The binder, a nanobody, covers a surface of bacterial isochorismatase where a leucine-rich stretch near the N-terminus meets the end of a helix and several loops, mixing nonpolar side chains with exposed backbone and a few charges.

Target sequence: MTRPTLRELASLPAAPARLADSTLVLIDCQNTYTQGIMELEGVQAALEQTAELLDRARSAGIPIIHIQHSDGPGSLYDIEGESGAIVASVAPREGEPVVVKQFPNSFVQTDLDHRLKGHNASNLVLAGFMTHMCVNSTARGAFNLGYAPTVVAAATATRTLAGPDGAPVPAADMQSASLAAMSDLFAVVVPDVAGIPD

Starting nanobody: QVQLVQSGGGLVQAGGSLRLSCAASVRFTDSYWPGWYRQAPGKQRELVADIRTGGITNYADSGKGRFTISRDNAKNTVYLQMNRLKPEDTAVYYCHAADVGSLSPAAWGQGTQVTVSS

Predicted complex (target, then binder):
Amino acid sequence: MTRPTLRELASLPAAPARLADSTLVLIDCQNTYTQGIMELEGVQAALEQTAELLDRARSAGIPIIHIQHSDGPGSLYDIEGESGAIVASVAPREGEPVVVKQFPNSFVQTDLDHRLKGHNASNLVLAGFMTHMCVNSTARGAFNLGYAPTVVAAATATRTLAGPDGAPVPAADMQSASLAAMSDLFAVVVPDVAGIPD
Amino acid sequence: QVQLVQSGGGLVQAGGSLRLSCAASVRFTDSYWPGWYRQAPGKQRELVADIRTGGITNYADSGKGRFTISRDNAKNTVYLQMNRLKPEDTAVYYCHAADVGSLSPAAWGQGTQVTVSS
């Protein structure tokens, strides 16, 4: 038996906003996470969900913003090279801005807030990587700025990390705990793309 | 305990306008999300509109384009301007305020009847 969330205590909406009333923000959907040292567990399935969400958003004609993390030349996040490029299956189209960031929170030292205010955004749909890091940090930032984020769980992924005693915390546990923590106050979390009503 | 006192409401013909007011016993800081819910007979209480941190406004589909939420910080009051009212807008309207920086339950106003006759 679970205890009430802070959202429930504050009577905040439990259901996600309609996609038609939302801005889609794709976070760091980069080749960095598809192979090598930063490869995420379940990343291909998450990209399939993200591509489906992106197709729905394009069909609905809603605003779409792509976030791309940059750490400069030669890094794992070299946006001028293959490693930091946005994955082809979810690549931006003309008219879909790309916001380059250097902090996990997509609002820090970027024009994301300015762009969102420019089209009177209030509801955000978040997908991408990593669940515990940039997705988490951005959802919290959005909430603190007054936005209402919804996170699509199946369109996110993470990896195994060591806990404070040095023992591994498996990717599945990192995923579940990160999503649960976000759902306590900061975001509505839906299981997959079908959880977002049109 | 935060007290929310509502005023406004009543009977109006379809196409008419009403303005609902809700005065708070405390100052609405930026962490407060004051707003309006409504409940028609036999239906669940539903969000109509709220004002979030940074002044971001949110509207349910049912009133979008017809309803405007605003607040007056000097008076600790939130307003709902309802234009082009329809019989489907008939409901009890409740003021609601959540302090999203607090662990306390949200406060509710006493409710006011809005009846739109055709």
């Amino acid at each position: 038996m679970t205890r009430p969330t802070l959202r429930e205590l504050a009577s905040l909406p439990a259901a996600p906003a309609r996609l038609a009333d939302s801005t889609l923000v794709l976070i760091d959907c980069q080749n960095t996470y598809t192979q090598g040292i930063m490869e995420l567990e379940g990343v291909q399935a998450a990209l399939e969900q993200t591509a489906e969400l992106l197709d729905r958003a394009r069909s609905a004609g809603i605003p779409i913003i792509h976030i791309q993390h940059s750490d400069g030349p030669g890094s794992l996040y070299d946006i001028e090279g293959e490693s930091g490029a946005i994955v082809a299956s979810v690549a931006p189209r003309e008219g879909e801005p790309v916001v380059v960031k250097q902090f996990p929170n997509s609002f820090v030292q970027t024009d994301l807030d300015h762009r969102l205010k420019g089209h009177n955004a209030s509801n955000l749909v978040l997908a991408g990587f990593m669940t515990h890091m940039c997705v988490n940090s951005t959802a919290r930032g959005a909430f603190n700025l007054g936005y209402a984020p919804t996170v699509v769980a199946a369109a996110t992924a993470t990896r195994t990390l060591a806990g404070p005693d040095g023992a591994p915390v498996p990717a599945a546990d990192m995923q579940s705990a990160s999503l649960a923590a976000m759902s306590d106050l900061f975001a509505v979390v839906v299981p997959d793309v079908a959880g977002i009503p049109d | 305990q935060v007290q929310l006192v509502q005023s406004g409401g009543g009977l109006v013909q379809a196409g008419g306008s009403l303005r609902l007011s809700c005065a708070a016993s405390v100052r609405f800081t930026d962490s407060y999300w004051p707003g309006w819910y409504r409940q028609a007979p036999g239906k669940q209480r539903e969000l109509v509109a709220d004002i979030r941190t940074g002044g971001i406004t949110n509207y349910a589909d049912s009133g979008k384009g017809r309803f405007t939420i605003s607040r007056d910080n000097a008076k600790n009051t939130v307003y709902l301007q309802m234009n082009r009212l329809k019989p489907e807008d008939t409901a009890v309207y409740y003021c609601h305020a959540a302090d999203v920086g607090s662990l306390s339950p949200a406060a509710w106003g006493q409710g006011t009847q809005v009846t739109v006759s055709s």

Residues are numbered sequentially along each chain, not by an antibody scheme. All structures and binding outcomes here are computational estimates, and none has been measured. Each trial edits the best design so far, the incumbent.

Trial 1 combines Asn58→Tyr in CDR2 with Leu103→Tyr and Pro105→Ile in CDR3. Asn58 grazes target Ser122 and Asn123, Leu103 rests on target Leu6, and Pro105 brushes target Leu9. Computed scoring places the variant above the starting design, making it the incumbent. Tyr58 lies against both its target neighbours, Tyr103 additionally reaches target Leu185, and Ile105 remains marginal. Binder Arg52 gains a hydrogen bond to target Asn123 and binder Trp33 meets target Gly146, while binder His96 leaves target Ser11. The larger rings may cover more surface, but no edit can be credited alone.

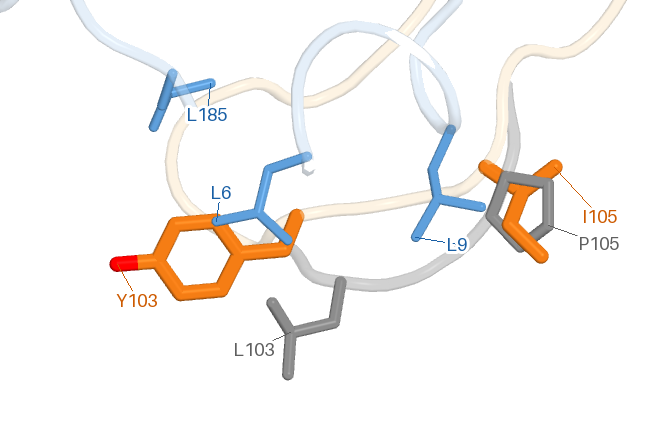
Leu103→Tyr and Pro105→Ile near target Leu6, Leu9 and Leu185, with old side chains gray, new ones orange and target residues blue. Here and below, any dashes link polar atoms that lie close in one sampled model; some don't hold up in repeat predictions, and the text doesn't count them.

Trial 2 makes His96→Asn, Ile105→Tyr and Ala106→Trp in CDR3. His96 hydrogen-bonds to the backbone of target Ala10, and Ile105 brushes target Leu9. Ala106 pairs backbone to backbone with that leucine and touches target Ala10 and Ser11. This binder is predicted to engage far less tightly than the incumbent. It cannot be placed reliably, but a lost hydrogen bond or crowding by tryptophan is plausible.

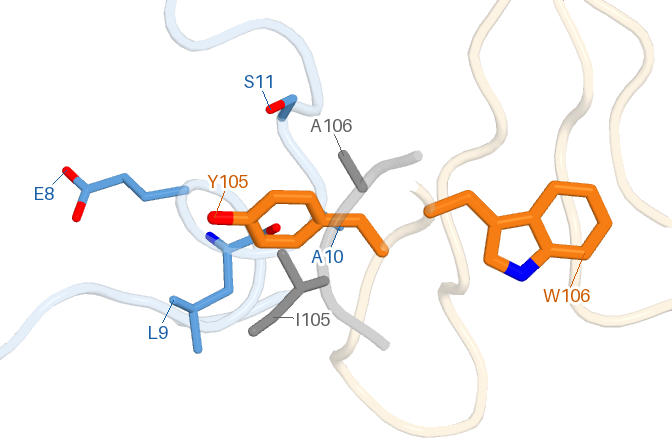
Ala106→Trp and Ile105→Tyr, overlaid on the incumbent's pose beside target Glu8 through Ser11.

Trial 3 pairs Phe28→Ile in CDR1 with Gly55→Asn in CDR2, where neither old residue steadily touches the target. The variant is expected to show weaker binding than the incumbent. Its placement is uncertain, and contacts do not explain the loss.

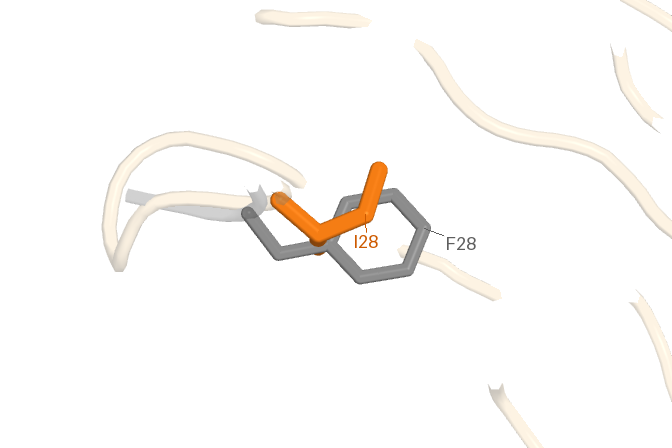
Phe28→Ile, with no target residue near enough to draw.

Trial 4 makes Ile105→Tyr alone, replacing a side chain that skims target Leu9. The edit is predicted to hurt binding. Tyr105 finds no steady partner, and although binder His96 regains target Ser11, binder Ala106 loses its backbone hydrogen bond to target Leu9. The ring may nudge CDR3 out of alignment.

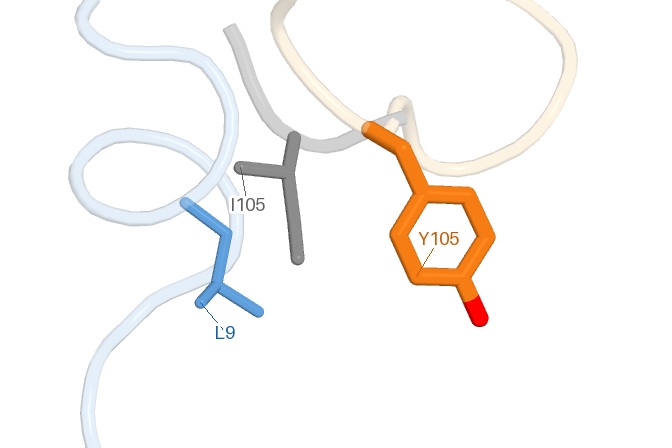
Ile105→Tyr beside target Leu9.

Trial 5 applies His96→Ile to the residue that hydrogen-bonds to target Ala10. In this variant, the modelled bond with the target is far weaker than in the incumbent. No dependable structure emerges, but isoleucine's side chain cannot hydrogen-bond, so it probably leaves the target's backbone without a partner.

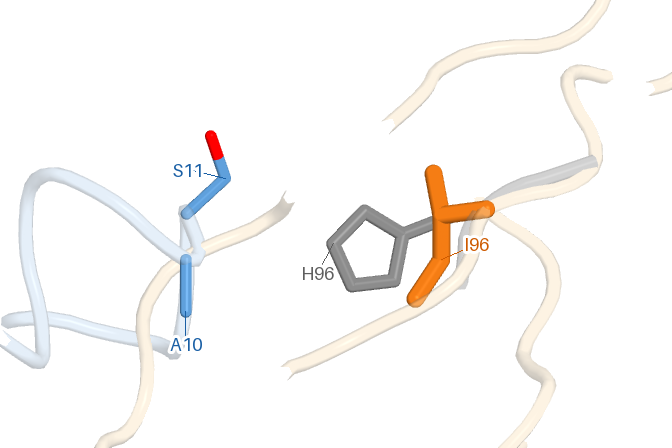
His96→Ile, overlaid on the incumbent's pose near target Ala10 and Ser11.

Trial 6 makes Thr53→Ile and Ile56→Leu in CDR2. Thr53 rests on target Leu145, and Ile56 nestles against target Ser122, Gly146 and Tyr147. Computed scoring puts the pair far below the incumbent. The complex is too uncertain to read, but the result suggests that shape matters here as well as hydrophobicity.

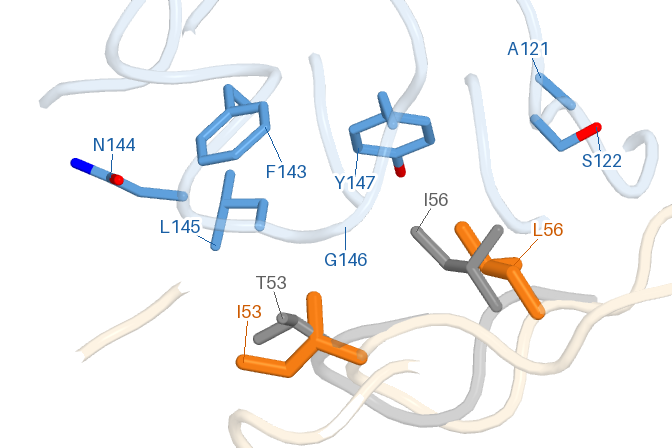
Ile56→Leu and Thr53→Ile near target Ser122, Leu145, Gly146 and Tyr147.

Trial 7 combines Ile56→Pro, Tyr103→Ser and Ser104→Asn. Ile56 sits against the loops around target Gly146, Tyr103 spans target Leu6 and Leu185, and Ser104 grazes target Leu9 and Ala10. This binder is predicted to engage much less tightly than the incumbent. Its position is unresolved. Proline might distort CDR2, though the other edits could contribute.

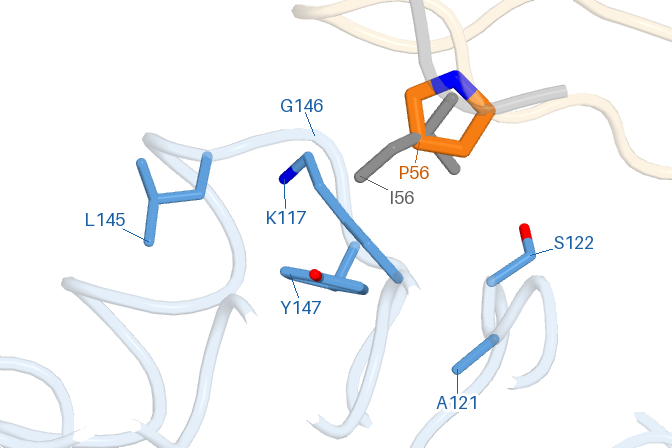
Ile56→Pro near target Ser122, Gly146 and Tyr147.

Trial 8 joins Trp33→Tyr in CDR1 with the reversion Ile105→Pro. Trp33 covers target Leu12, Phe143 and Gly146, while Ile105 skims target Leu9. The variant is expected to bind more weakly than the incumbent. Its contacts cannot be trusted, but a smaller ring may cover the nonpolar patch less well, or the reversion may undo an earlier gain.

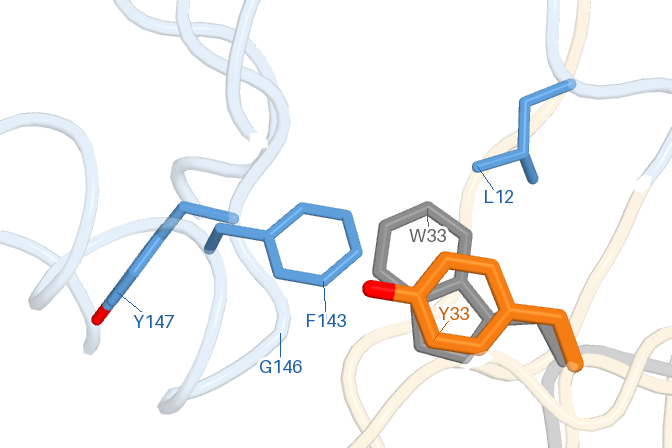
Trp33→Tyr near target Leu12, Phe143 and Gly146.

Trial 9 makes Ile56→Trp, Thr57→Gln and Ala98→Phe. Ile56 contacts target Ser122, Gly146 and Tyr147, Thr57 just reaches that serine, and Ala98 in CDR3 meets target Ala10. Together the edits are predicted to hurt binding badly. No convincing arrangement is found. All three add bulk, so crowding is a reasonable guess.

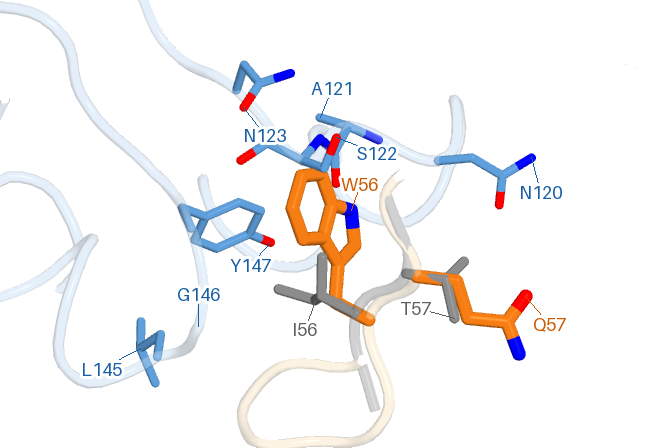
Ile56→Trp and Thr57→Gln, overlaid on the incumbent's pose near target Ser122, Gly146 and Tyr147.

Trial 10 makes Tyr103→Asn, replacing the ring that lies on target Leu6 and Leu185. The modelled bond with the target is about as strong as in the incumbent, which stays. Asn103 keeps only the first contact, suggesting that reaching target Leu185 adds little.

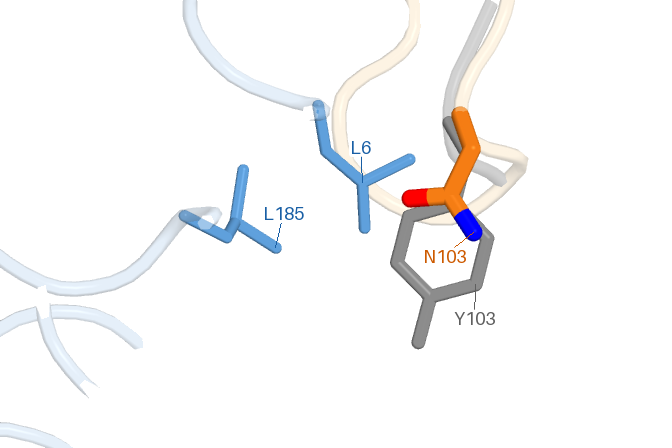
Tyr103→Asn beside target Leu6 and Leu185.

Trial 11 makes Pro34→Met at a CDR1 position without steady target contact. Computed scoring places it far above the incumbent, and it is carried forward. Met34 has no lasting contact either, yet binder Trp33 now reaches target Ala148, binder Arg52 hydrogen-bonds to the backbone of target Ser122, and binder Tyr58 hydrogen-bonds to target Asp21. The effect seems indirect: removing proline's backbone constraint may let the binding residues settle better.

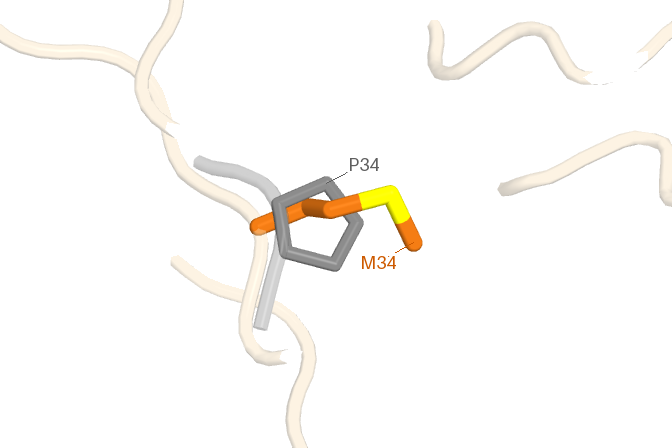
Pro34→Met, with no target residue within drawing range.

Trial 12 pairs Trp33→Val with Ile105→Phe. Trp33 spreads over target Leu12, Phe143, Gly146 and Ala148, and Ile105 brushes target Leu9. This binder is predicted to engage far less tightly than the incumbent. Val33 only grazes target Leu12, and Phe105 holds no steady contact. Uncovering the nonpolar patch is a likely cost, though a ring at binder position 105 also fares poorly alone.

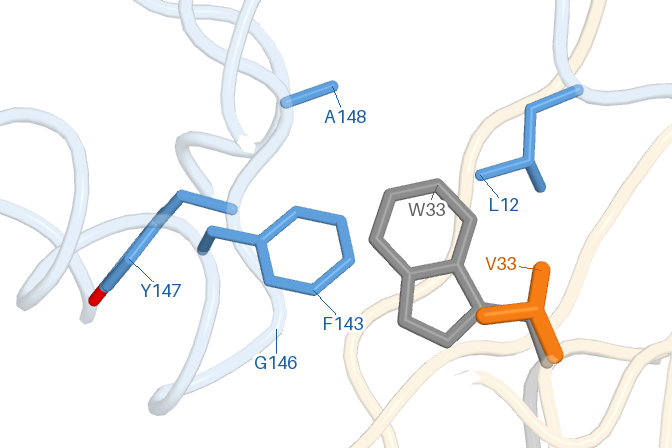
Trp33→Val near target Leu12, Phe143, Gly146 and Ala148.

Trial 13 makes His96→Ile with Met34 now present, where His96 still hydrogen-bonds to target Ala10. The variant is expected to show much weaker binding than the incumbent. Again it cannot be positioned reliably, so the need for histidine's polar contact appears to persist.

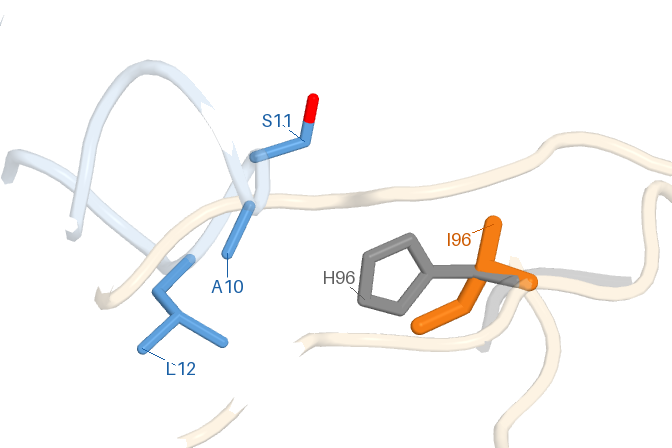
His96→Ile, overlaid on the incumbent's pose near target Ala10, Ser11 and Leu12.

Trial 14 makes Arg52→His in CDR2. Arg52 hydrogen-bonds to target Asn123 and the backbone of target Ser122, and leans on target Gly146. The edit is predicted to hurt binding severely. The new geometry is uncertain, but histidine probably lacks the reach and multiple donors to bridge these sites.

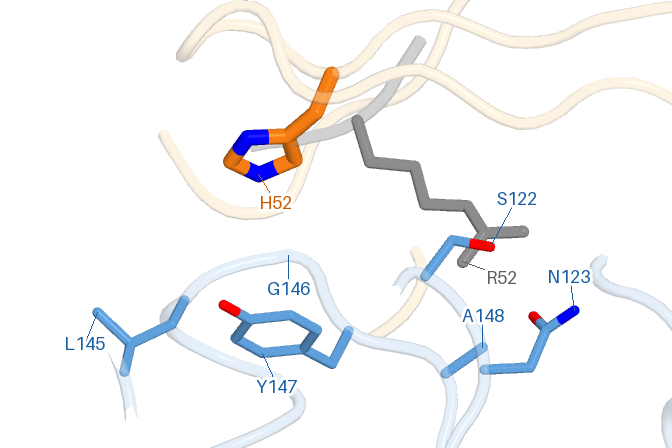
Arg52→His, overlaid on the incumbent's pose near target Ser122, Asn123 and Gly146.

Trial 15 combines Ile56→Leu and Ser104→Trp. Ile56 fits against target Ser122, Gly146 and Tyr147, while Ser104 skims target Leu9 and Ala10. The modelled bond with the target is far weaker than in the incumbent. Leu56 loses the serine contact, and Trp104 finds no stable partner. Isoleucine's branching close to the backbone may fit better, although neither edit is isolated.

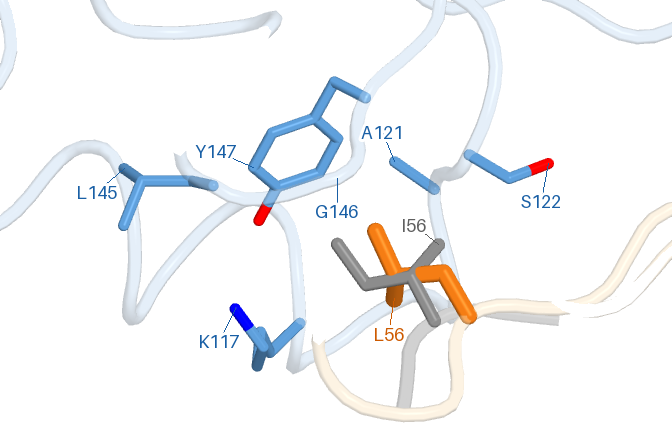
Ile56→Leu near target Ser122, Gly146 and Tyr147.

Trial 16 pairs Phe28→Ile with Tyr58→Phe. Phe28 has no steady target contact, while Tyr58 lies against target Asp21 and hydrogen-bonds to it. Computed scoring places the pair above the incumbent, and both edits are kept. Ile28 stays off the interface, Phe58 keeps the packing without the hydrogen bond, and binder Trp33 loses target Gly146. The hydroxyl appears dispensable, but the contacts do not explain the gain.

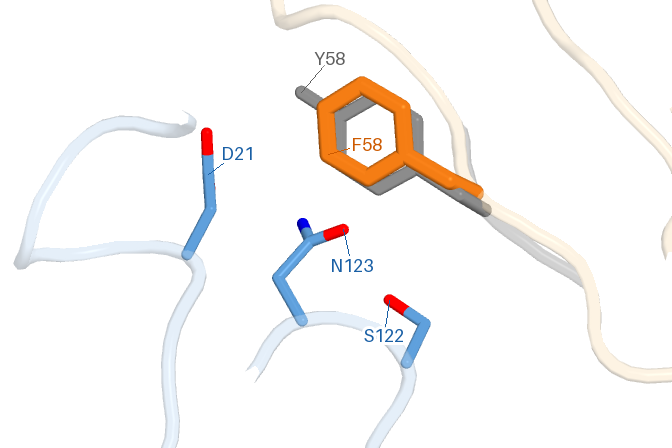
Tyr58→Phe near target Asp21, Ser122 and Asn123.

The best design overall carries Phe28→Ile, Pro34→Met, Asn58→Phe, Leu103→Tyr and Pro105→Ile, and is predicted to bind far better than the start.

Final nanobody: QVQLVQSGGGLVQAGGSLRLSCAASVRITDSYWMGWYRQAPGKQRELVADIRTGGITFYADSGKGRFTISRDNAKNTVYLQMNRLKPEDTAVYYCHAADVGSYSIAAWGQGTQVTVSS

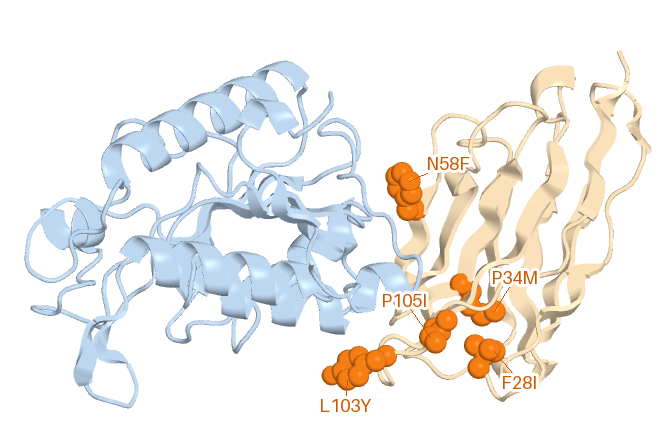
The whole final complex, with the target pale blue, the binder pale orange and side chains that differ from the start as orange spheres.

Against this target, the predictions favor a broad aromatic, binder Trp33, over target Leu12 and Phe143, along with polar side chains that meet exposed backbone: binder His96 at target Ala10, and the long binder Arg52 at target Ser122 and Asn123. They also favor methionine over proline at binder position 34. Evidence from combined edits more tentatively supports the binder's Ile56, a ring at 58, and small residues at 98 and 106. Binder Asp61 and Lys64 form salt bridges with target Arg18 and Asp21, though their value is untested, and binder position 103 accepts either tyrosine or asparagine. The predictions disfavor shrinking the binder's Trp33, removing the hydrogen bonds of its Arg52 or His96, and adding aromatic bulk at 104 to 106, where CDR3 runs along the target's backbone.